User: The target is a nucleotidyl transferase of the AbiEii/AbiGii toxin family from Ignavibacteria, possibly just one domain of it, and the design is a 63-residue minibinder.

Target sequence: MEDLFSKFLELTKELKNQQVEYVLIGGMAINLHGFARNTEDIDLFVQPDELNIEKLRTALFNVFHDEQLEEITINELEKYSVIRYGSEFGFFIDLITRIGEKFNYEDLRWNEMKIDDCVIRVADVETLYKLKEKTYREIDAMDLRFLQMKMKNKND

Starting design: MKYAVEAVIKKKDPNRPYPLLYFYGLNEIYDSLDDVLKVVKKGIKEYKEYGSNYELEITIEEV

A model of the two together, with the target as the first chain:
Amino acid sequence: MEDLFSKFLELTKELKNQQVEYVLIGGMAINLHGFARNTEDIDLFVQPDELNIEKLRTALFNVFHDEQLEEITINELEKYSVIRYGSEFGFFIDLITRIGEKFNYEDLRWNEMKIDDCVIRVADVETLYKLKEKTYREIDAMDLRFLQMKMKNKND
Amino acid sequence: MKYAVEAVIKKKDPNRPYPLLYFYGLNEIYDSLDDVLKVVKKGIKEYKEYGSNYELEITIEEV
Repeated sequence: MEDLFSKFLELTKELKNQQVEYVLIGGMAINLHGFARNTEDIDLFVQPDELNIEKLRTALFNVFHDEQLEEITINELEKYSVIRYGSEFGFFIDLITRIGEKFNYEDLRWNEMKIDDCVIRVADVETLYKLKEKTYREIDAMDLRFLQMKMKNKND
Repeated sequence: MKYAVEAVIKKKDPNRPYPLLYFYGLNEIYDSLDDVLKVVKKGIKEYKEYGSNYELEITIEEV
């Protein structure tokens, strides 16, 4: 956990330094909204254009120094639902440019969150709910309950 | 009937314990077996382009 979060913050600093267009989604985003549960993934929804993917590769390489990251191209990201990089630090980086036929980068709403000296683009609660609402996994059901309650309390 | 299907392609390299994984269908639910078969056929076509150093794993679950 501590190694994951420390490495996560290092990654987000580098994503900002390289001006990568991304939105944090998934379990880490839900954690940052206040639902403390274990996650082994960093899920990044990235803008699918060639310049942005070049910046993404640079940011990832500067953090992980792994030559296989050069294999991450716009063509591969558009071909697959997810490209997963398993880091030597025991967690996964999932790279996503679309979810089904329903969600593209432009459909995501996000806010910047400041954590320590890092500024992170985090999907808002409503976006996270929409991304998860048609799911079949038990952990996703718990996430959905949290998000639904968060949306109600925000409007109160 | 609804189905979850995912196809994963990865490189078989004993010197790379953390290969890139390429997923089709992850986080998607399909309404018919015909749609599931389309995902399977696509995964197999793409897998054949990668050669013998890669493996394909396909998981189908009725949900």

How does the design sit?

Expert: All structures and outcomes here are computer predictions, not measurements. The binder's second strand pairs with a target strand: binder Leu21 and Phe23 make backbone hydrogen bonds with target Ser81, Val82 and Arg84. Binder Leu20 nestles among target Gln68, Glu71, Ile72 and Tyr85, while binder Tyr22 and Tyr24 meet target Tyr80. From the binder's helix, Glu46 forms a salt bridge with target Lys79, and Tyr50 hydrogen-bonds to target Glu76 and Tyr80. Binder Ala4, Ile29 and Val63 surround target Tyr136.

User: What does changing binder Asn27 to Asp do?

Expert: The candidate ranks level with the start, which remains the running best. This loop residue goes from having no steady contact to hydrogen-bonding with the backbone of target Gly100, without any predicted benefit.

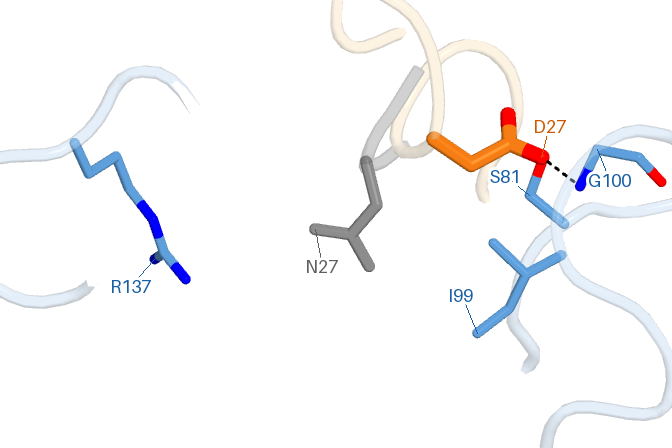
Binder Asn27 to Asp near target Ser81, Ile99, Gly100 and Arg137, with the old side chain gray, the new one orange and target residues blue. Only one of the repeated predictions is pictured each time, with dashes for its possible hydrogen bonds; the description keeps to bonds found in a majority of the models.

User: And binder Leu20 to Phe?

Expert: Predicted affinity is essentially unchanged, so Leu stays. In this loop, Phe keeps touching target Gln68 and gains a backbone bond with target Gly86, but gives up Leu's other contacts. Binder Lys11 picks up a salt bridge to target Glu71, so the changes may cancel.

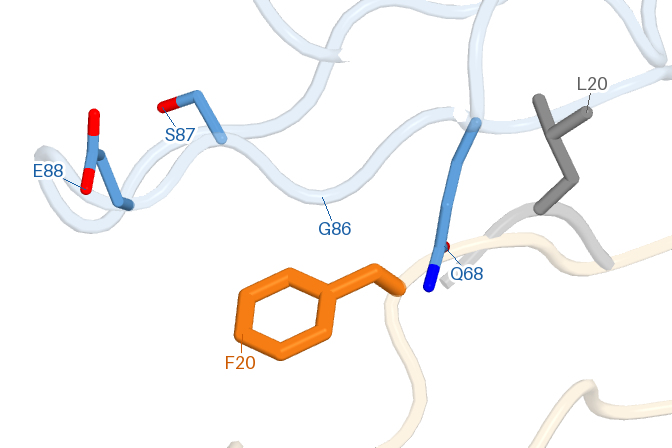
Binder Leu20 to Phe near target Gln68, Gly86, Ser87 and Glu88, with the old binder overlaid on the new pose.

User: What about binder Phe23 to Leu with Tyr50 to Phe?

Expert: The pair ties with the start and is set aside. Leu23 preserves the strand pairing and contact with target Val82 and Arg84. Phe50 still rests against target Tyr80 but, lacking a hydroxyl, loses the hydrogen bonds to it and to target Glu76, which suggests they contribute little.

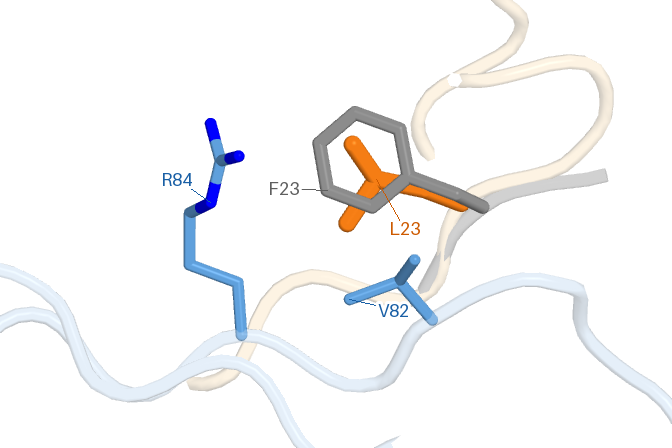
Binder Phe23 to Leu beside target Val82 and Arg84.

User: How do binder Tyr24 to Met and Leu26 to Asp fare?

Expert: Together they are expected to enhance affinity, and this becomes the running best. On the strand, Met24 retains target Tyr80 but leaves Lys79. In the following loop, residue 26 moves from target Val82 to Gly100, and binder Phe23 adds a backbone bond to target Ser81. Flexible Met may fit more easily, or polar Asp may suit the loop; neither can be credited alone.

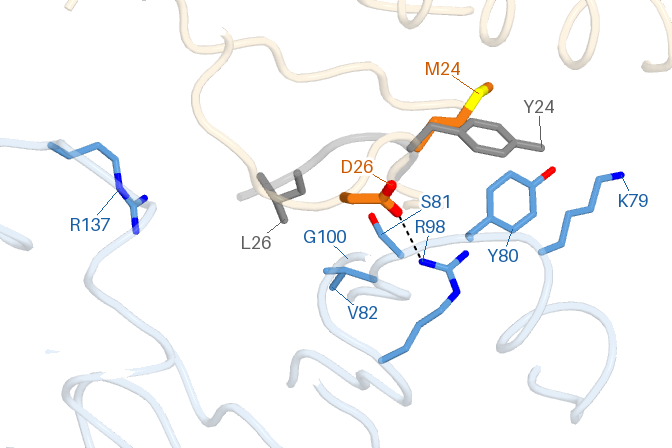
Binder Tyr24 to Met and Leu26 to Asp near target Lys79, Tyr80, Ser81, Val82 and Gly100.

User: What if binder Met24 goes to Leu?

Expert: The ranking holds steady, and Met stays. Both side chains lie against target Tyr80, so either nonpolar shape seems adequate for that ring.

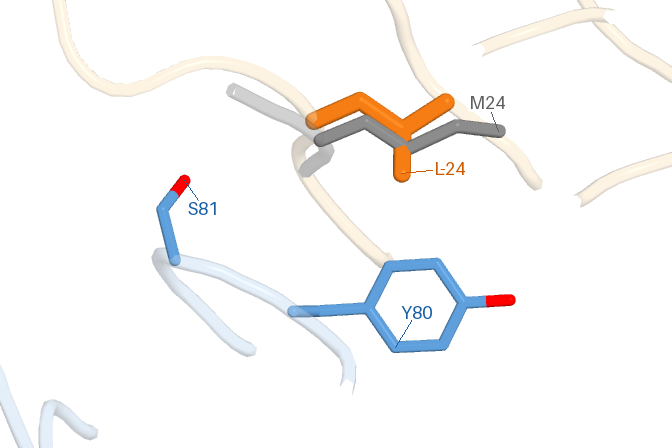
Binder Met24 to Leu beside target Tyr80 and Ser81.

User: What about binder Ile9 to Val with Pro19 to Asp?

Expert: This is a poorer predicted binder, and both edits are dropped. On the first strand, the shorter Val9 loses Ile's contact with target Tyr80. In the loop, Asp19 gains a backbone bond with target Gly86, while binder Leu20 loses its bond to target Gln68. Reduced nonpolar contact or an unsettled loop could be responsible.

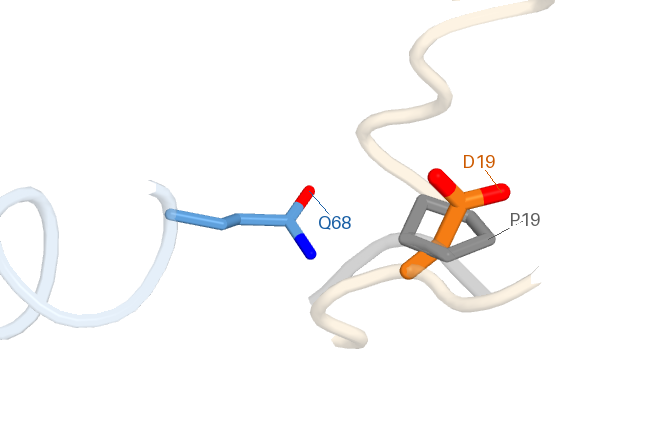
Binder Pro19 to Asp near target Gln68.

User: And binder Tyr50 to Lys?

Expert: It brings a large predicted gain and becomes the running best. Tyr hydrogen-bonded to target Tyr80; Lys still lies along that ring but forms a salt bridge with target Glu76. Its hydrocarbon stem and positive tip plausibly suit an aromatic ring next to an acid. Binder Lys42 also gains a hydrogen bond to the backbone of target Lys79.

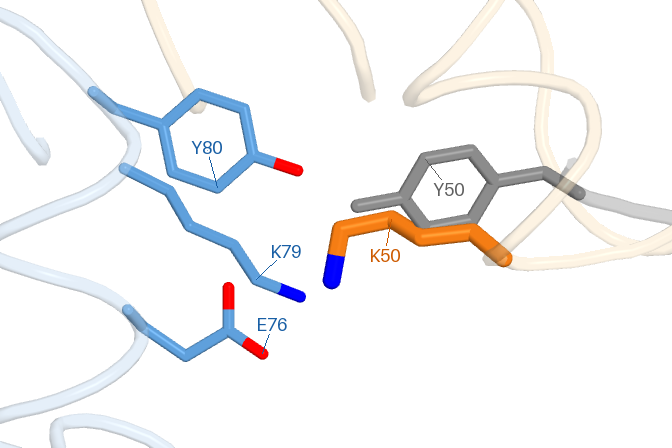
Binder Tyr50 to Lys among target Glu76, Lys79 and Tyr80.

User: What does binder Glu28 to Asn do?

Expert: It ranks lower, so Glu stays. In this loop Glu only grazes target Gly100, and Asn only grazes target Tyr136. Losing a negative charge may matter, but the direct contacts don't explain the result.

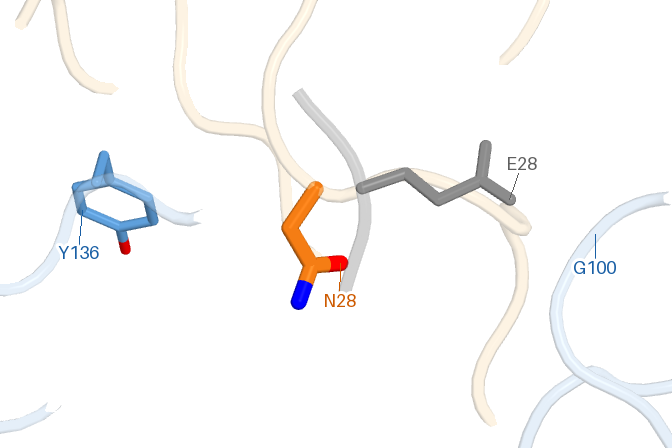
Binder Glu28 to Asn near target Gly100 and Tyr136.

User: How about binder Met24 to Tyr with Lys50 to Trp?

Expert: The predicted loss is large, and neither edit is kept. Both rings touch target Tyr80, and Trp50 hydrogen-bonds to it, but the salt bridge to target Glu76 disappears. The missing charge is a likely contributor, though two bulky rings might also crowd the site.

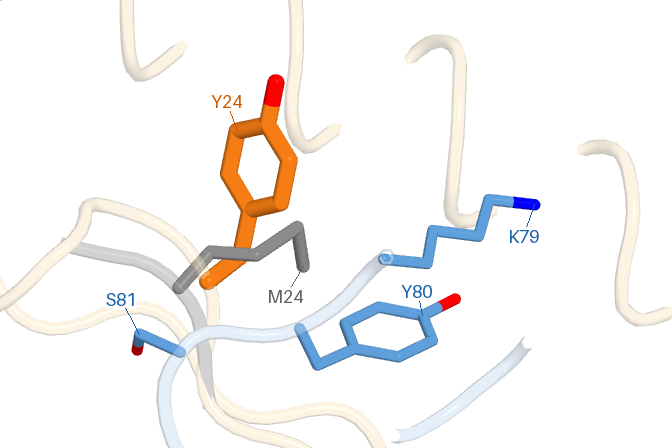
Binder Met24 to Tyr near target Lys79, Tyr80 and Ser81.

User: And binder Glu61 to Ala?

Expert: No real change is predicted, and Glu stays. Neither side chain makes steady target contact from this spot on the third strand. Binder Arg16 switches its salt bridge from target Glu71 to Asp66, apparently at no cost.

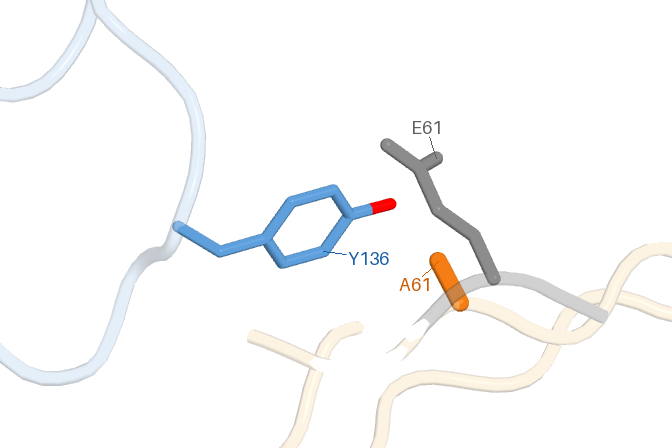
Binder Glu61 to Ala, shown with target Tyr136.

User: What happens with binder Tyr22 to Gln and Phe23 to Ile?

Expert: The candidate is inferior by the score and is discarded. Gln22 still touches target Tyr80 but loses Tyr's hydrogen bond to target Glu71 and contact with Ile83. Ile23 maintains the strand pairing, though one backbone bond to target Ser81 goes. I suspect the loss of Tyr22, whose ring and hydroxyl both have partners, but the pair leaves that open.

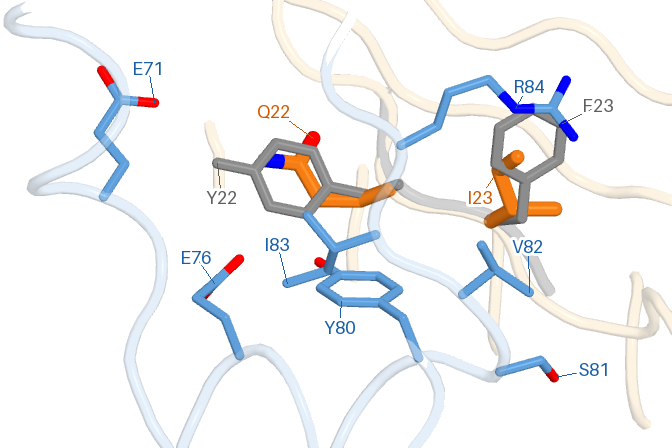
Binder Tyr22 to Gln and Phe23 to Ile near target Glu71, Tyr80, Val82, Ile83 and Arg84.

User: And binder Glu46 to Ile?

Expert: That is expected to reduce affinity, so Glu stays. Ile keeps this helix position in touch with target Tyr80 but cannot form the salt bridge to target Lys79, which may be part of the cost.

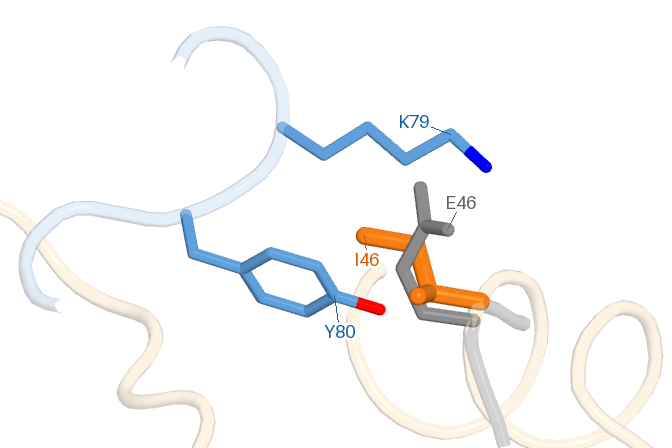
Binder Glu46 to Ile beside target Lys79 and Tyr80.

User: What about binder Pro19 to Leu?

Expert: It is on a par with the running best and is not adopted. Pro only brushes target Gln68 and Arg84. Leu leans on target Gln68 and gains a backbone bond with Gly86, but binder Arg16 and Tyr18 lose contacts with that same glutamine. The loop seems to trade one grip for another.

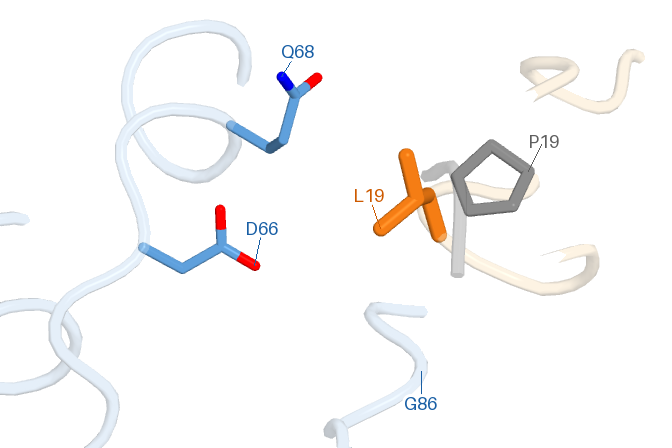
Binder Pro19 to Leu near target Asp66, Gln68 and Gly86.

User: How does binder Glu46 to Asp do?

Expert: It is a predicted loss, leaving Glu in place. Asp keeps the salt bridge to target Lys79 but loses contact with target Tyr80. Charge alone therefore seems insufficient; Glu's extra carbon may let it serve both partners.

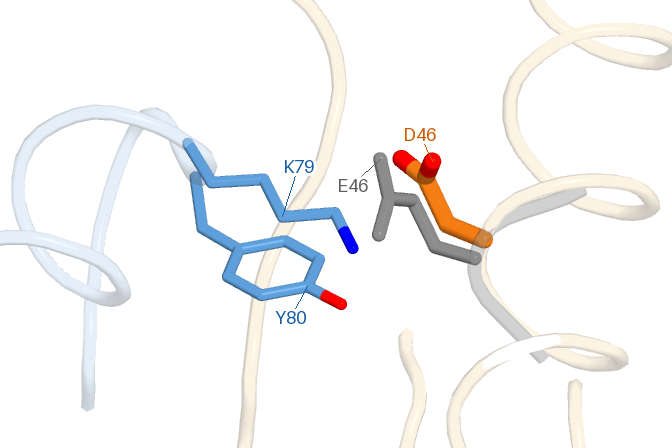
Binder Glu46 to Asp beside target Lys79 and Tyr80.

User: What about binder Leu21 to Ile with Phe23 to Gly?

Expert: They leave the ranking much as it was and are not carried forward. Ile21 makes Leu's contacts with target Arg84. Gly23 gives up side-chain contact with target Val82 and Arg84 yet keeps its backbone bonds, suggesting that the backbone does most of the work here.

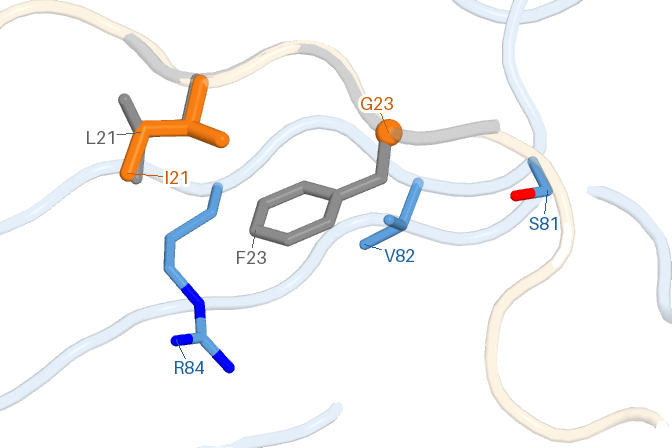
Binder Leu21 to Ile and Phe23 to Gly along target Ser81, Val82 and Arg84.

User: And binder Leu21 to Gln?

Expert: By the score it is equivalent, so Leu stays. Polar Gln keeps both the backbone bond and the side-chain contact with target Arg84, so a hydrophobic residue appears unnecessary.

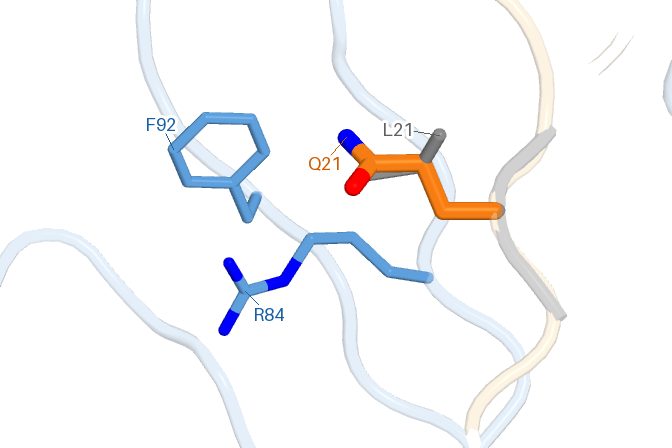
Binder Leu21 to Gln near target Arg84 and Phe92.

User: What if binder Leu21 goes to Val?

Expert: Predicted binding hardly moves, and Leu remains. The shorter Val no longer rests against target Arg84, but their backbone bond survives and seems to be enough.

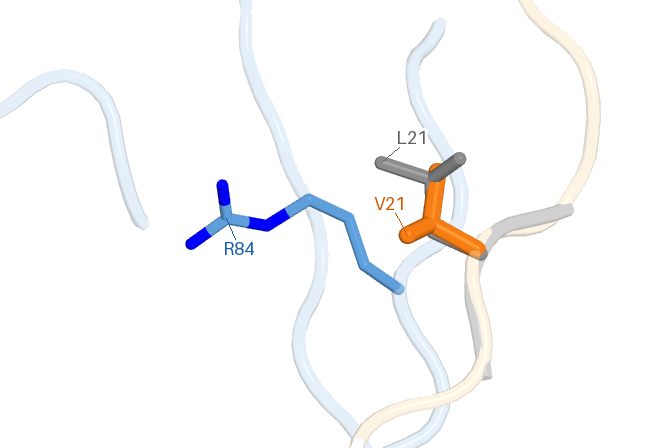
Binder Leu21 to Val beside target Arg84.

User: How about binder Met24 to Gln with Glu46 to Leu?

Expert: This candidate draws level with the running best without replacing it. Gln24 only skims target Tyr80, while Leu46 loses the salt bridge but lies against both target Lys79 and Tyr80. Ile and Asp at 46 each engaged just one of these, so reaching both may matter more than charge, although the edit at 24 could be compensating.

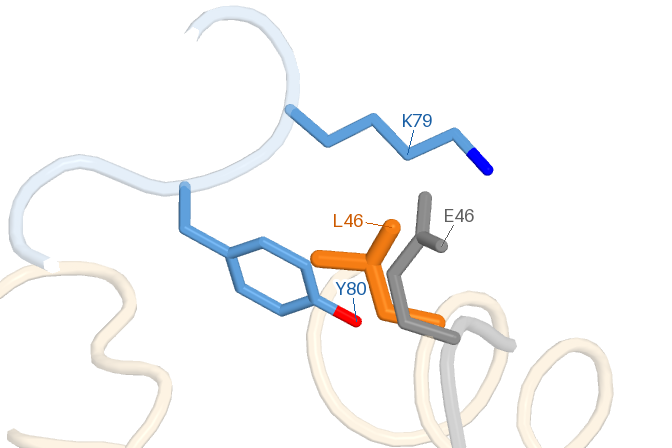
Binder Glu46 to Leu beside target Lys79 and Tyr80.

User: And binder Asn27 to Asp with Gly43 to Ala?

Expert: The result is a better predicted binder and the new running best. Asn27 had only glancing contact with target Val82 and Lys134; Asp settles against target Ser81 and Ile99 and hydrogen-bonds to the backbone of Gly100. Binder Asp26 also gains a hydrogen bond to target Ser81. Position 43 has no steady target contact either way, though Ala may steady the helix. Since Asp27 alone made no difference in the starting design, the gain could come from Ala43, the altered surroundings, or both.

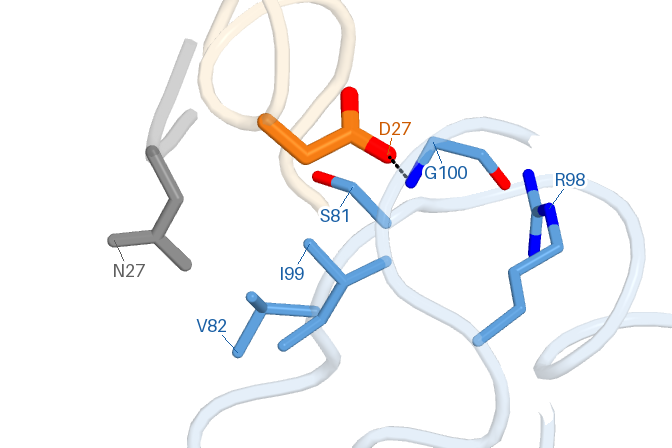
Binder Asn27 to Asp near target Ser81, Val82, Arg98, Ile99 and Gly100.

User: Which design is best overall?

Expert: That last candidate, which ranks far higher than the start and has a confidently predicted interface. It carries Tyr24 to Met, Leu26 to Asp, Asn27 to Asp, Gly43 to Ala and Tyr50 to Lys.

Final design: MKYAVEAVIKKKDPNRPYPLLYFMGDDEIYDSLDDVLKVVKKAIKEYKEKGSNYELEITIEEV

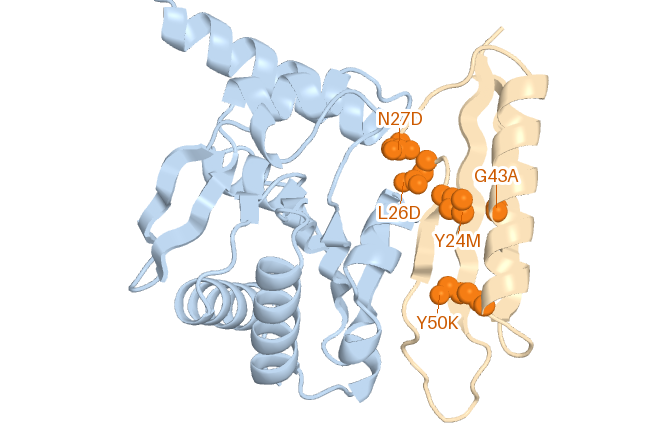
The final complex, with the target pale blue, the binder pale orange and side chains that differ from the start as orange spheres.

User: So what does this target want from a binder?

Expert: The predictions favor a strand that pairs with target Ser81, Val82 and Arg84. Binder positions 21 and 23 supply those backbone bonds and tolerate varied side chains. Between them, they favor keeping binder Tyr22, with its ring against target Tyr80 and Ile83 and its hydroxyl available to Glu71.

The clearest preferences lie around target Tyr80. Binder position 50 does best with Lys, which runs along the ring and pairs with target Glu76. Binder position 46 suits a side chain that reaches both target Lys79 and Tyr80, as Glu does, and Met or Leu serves at 24. The best design also has an acidic loop at binder positions 26 to 28, facing target Ser81, Ile99 and Gly100, and Ala at 43, though the individual roles of Asp26, Asp27 and Ala43 are unresolved. It retains the original contacts around target Gln68 and Tyr136.

The predictions argue against Ile or Asp at binder position 46, Asn at 28, and the pairs Tyr24 with Trp50, Gln22 with Ile23, and Val9 with Asp19. They also caution against judging an edit by an added hydrogen bond, since several candidates gain one and rank no higher.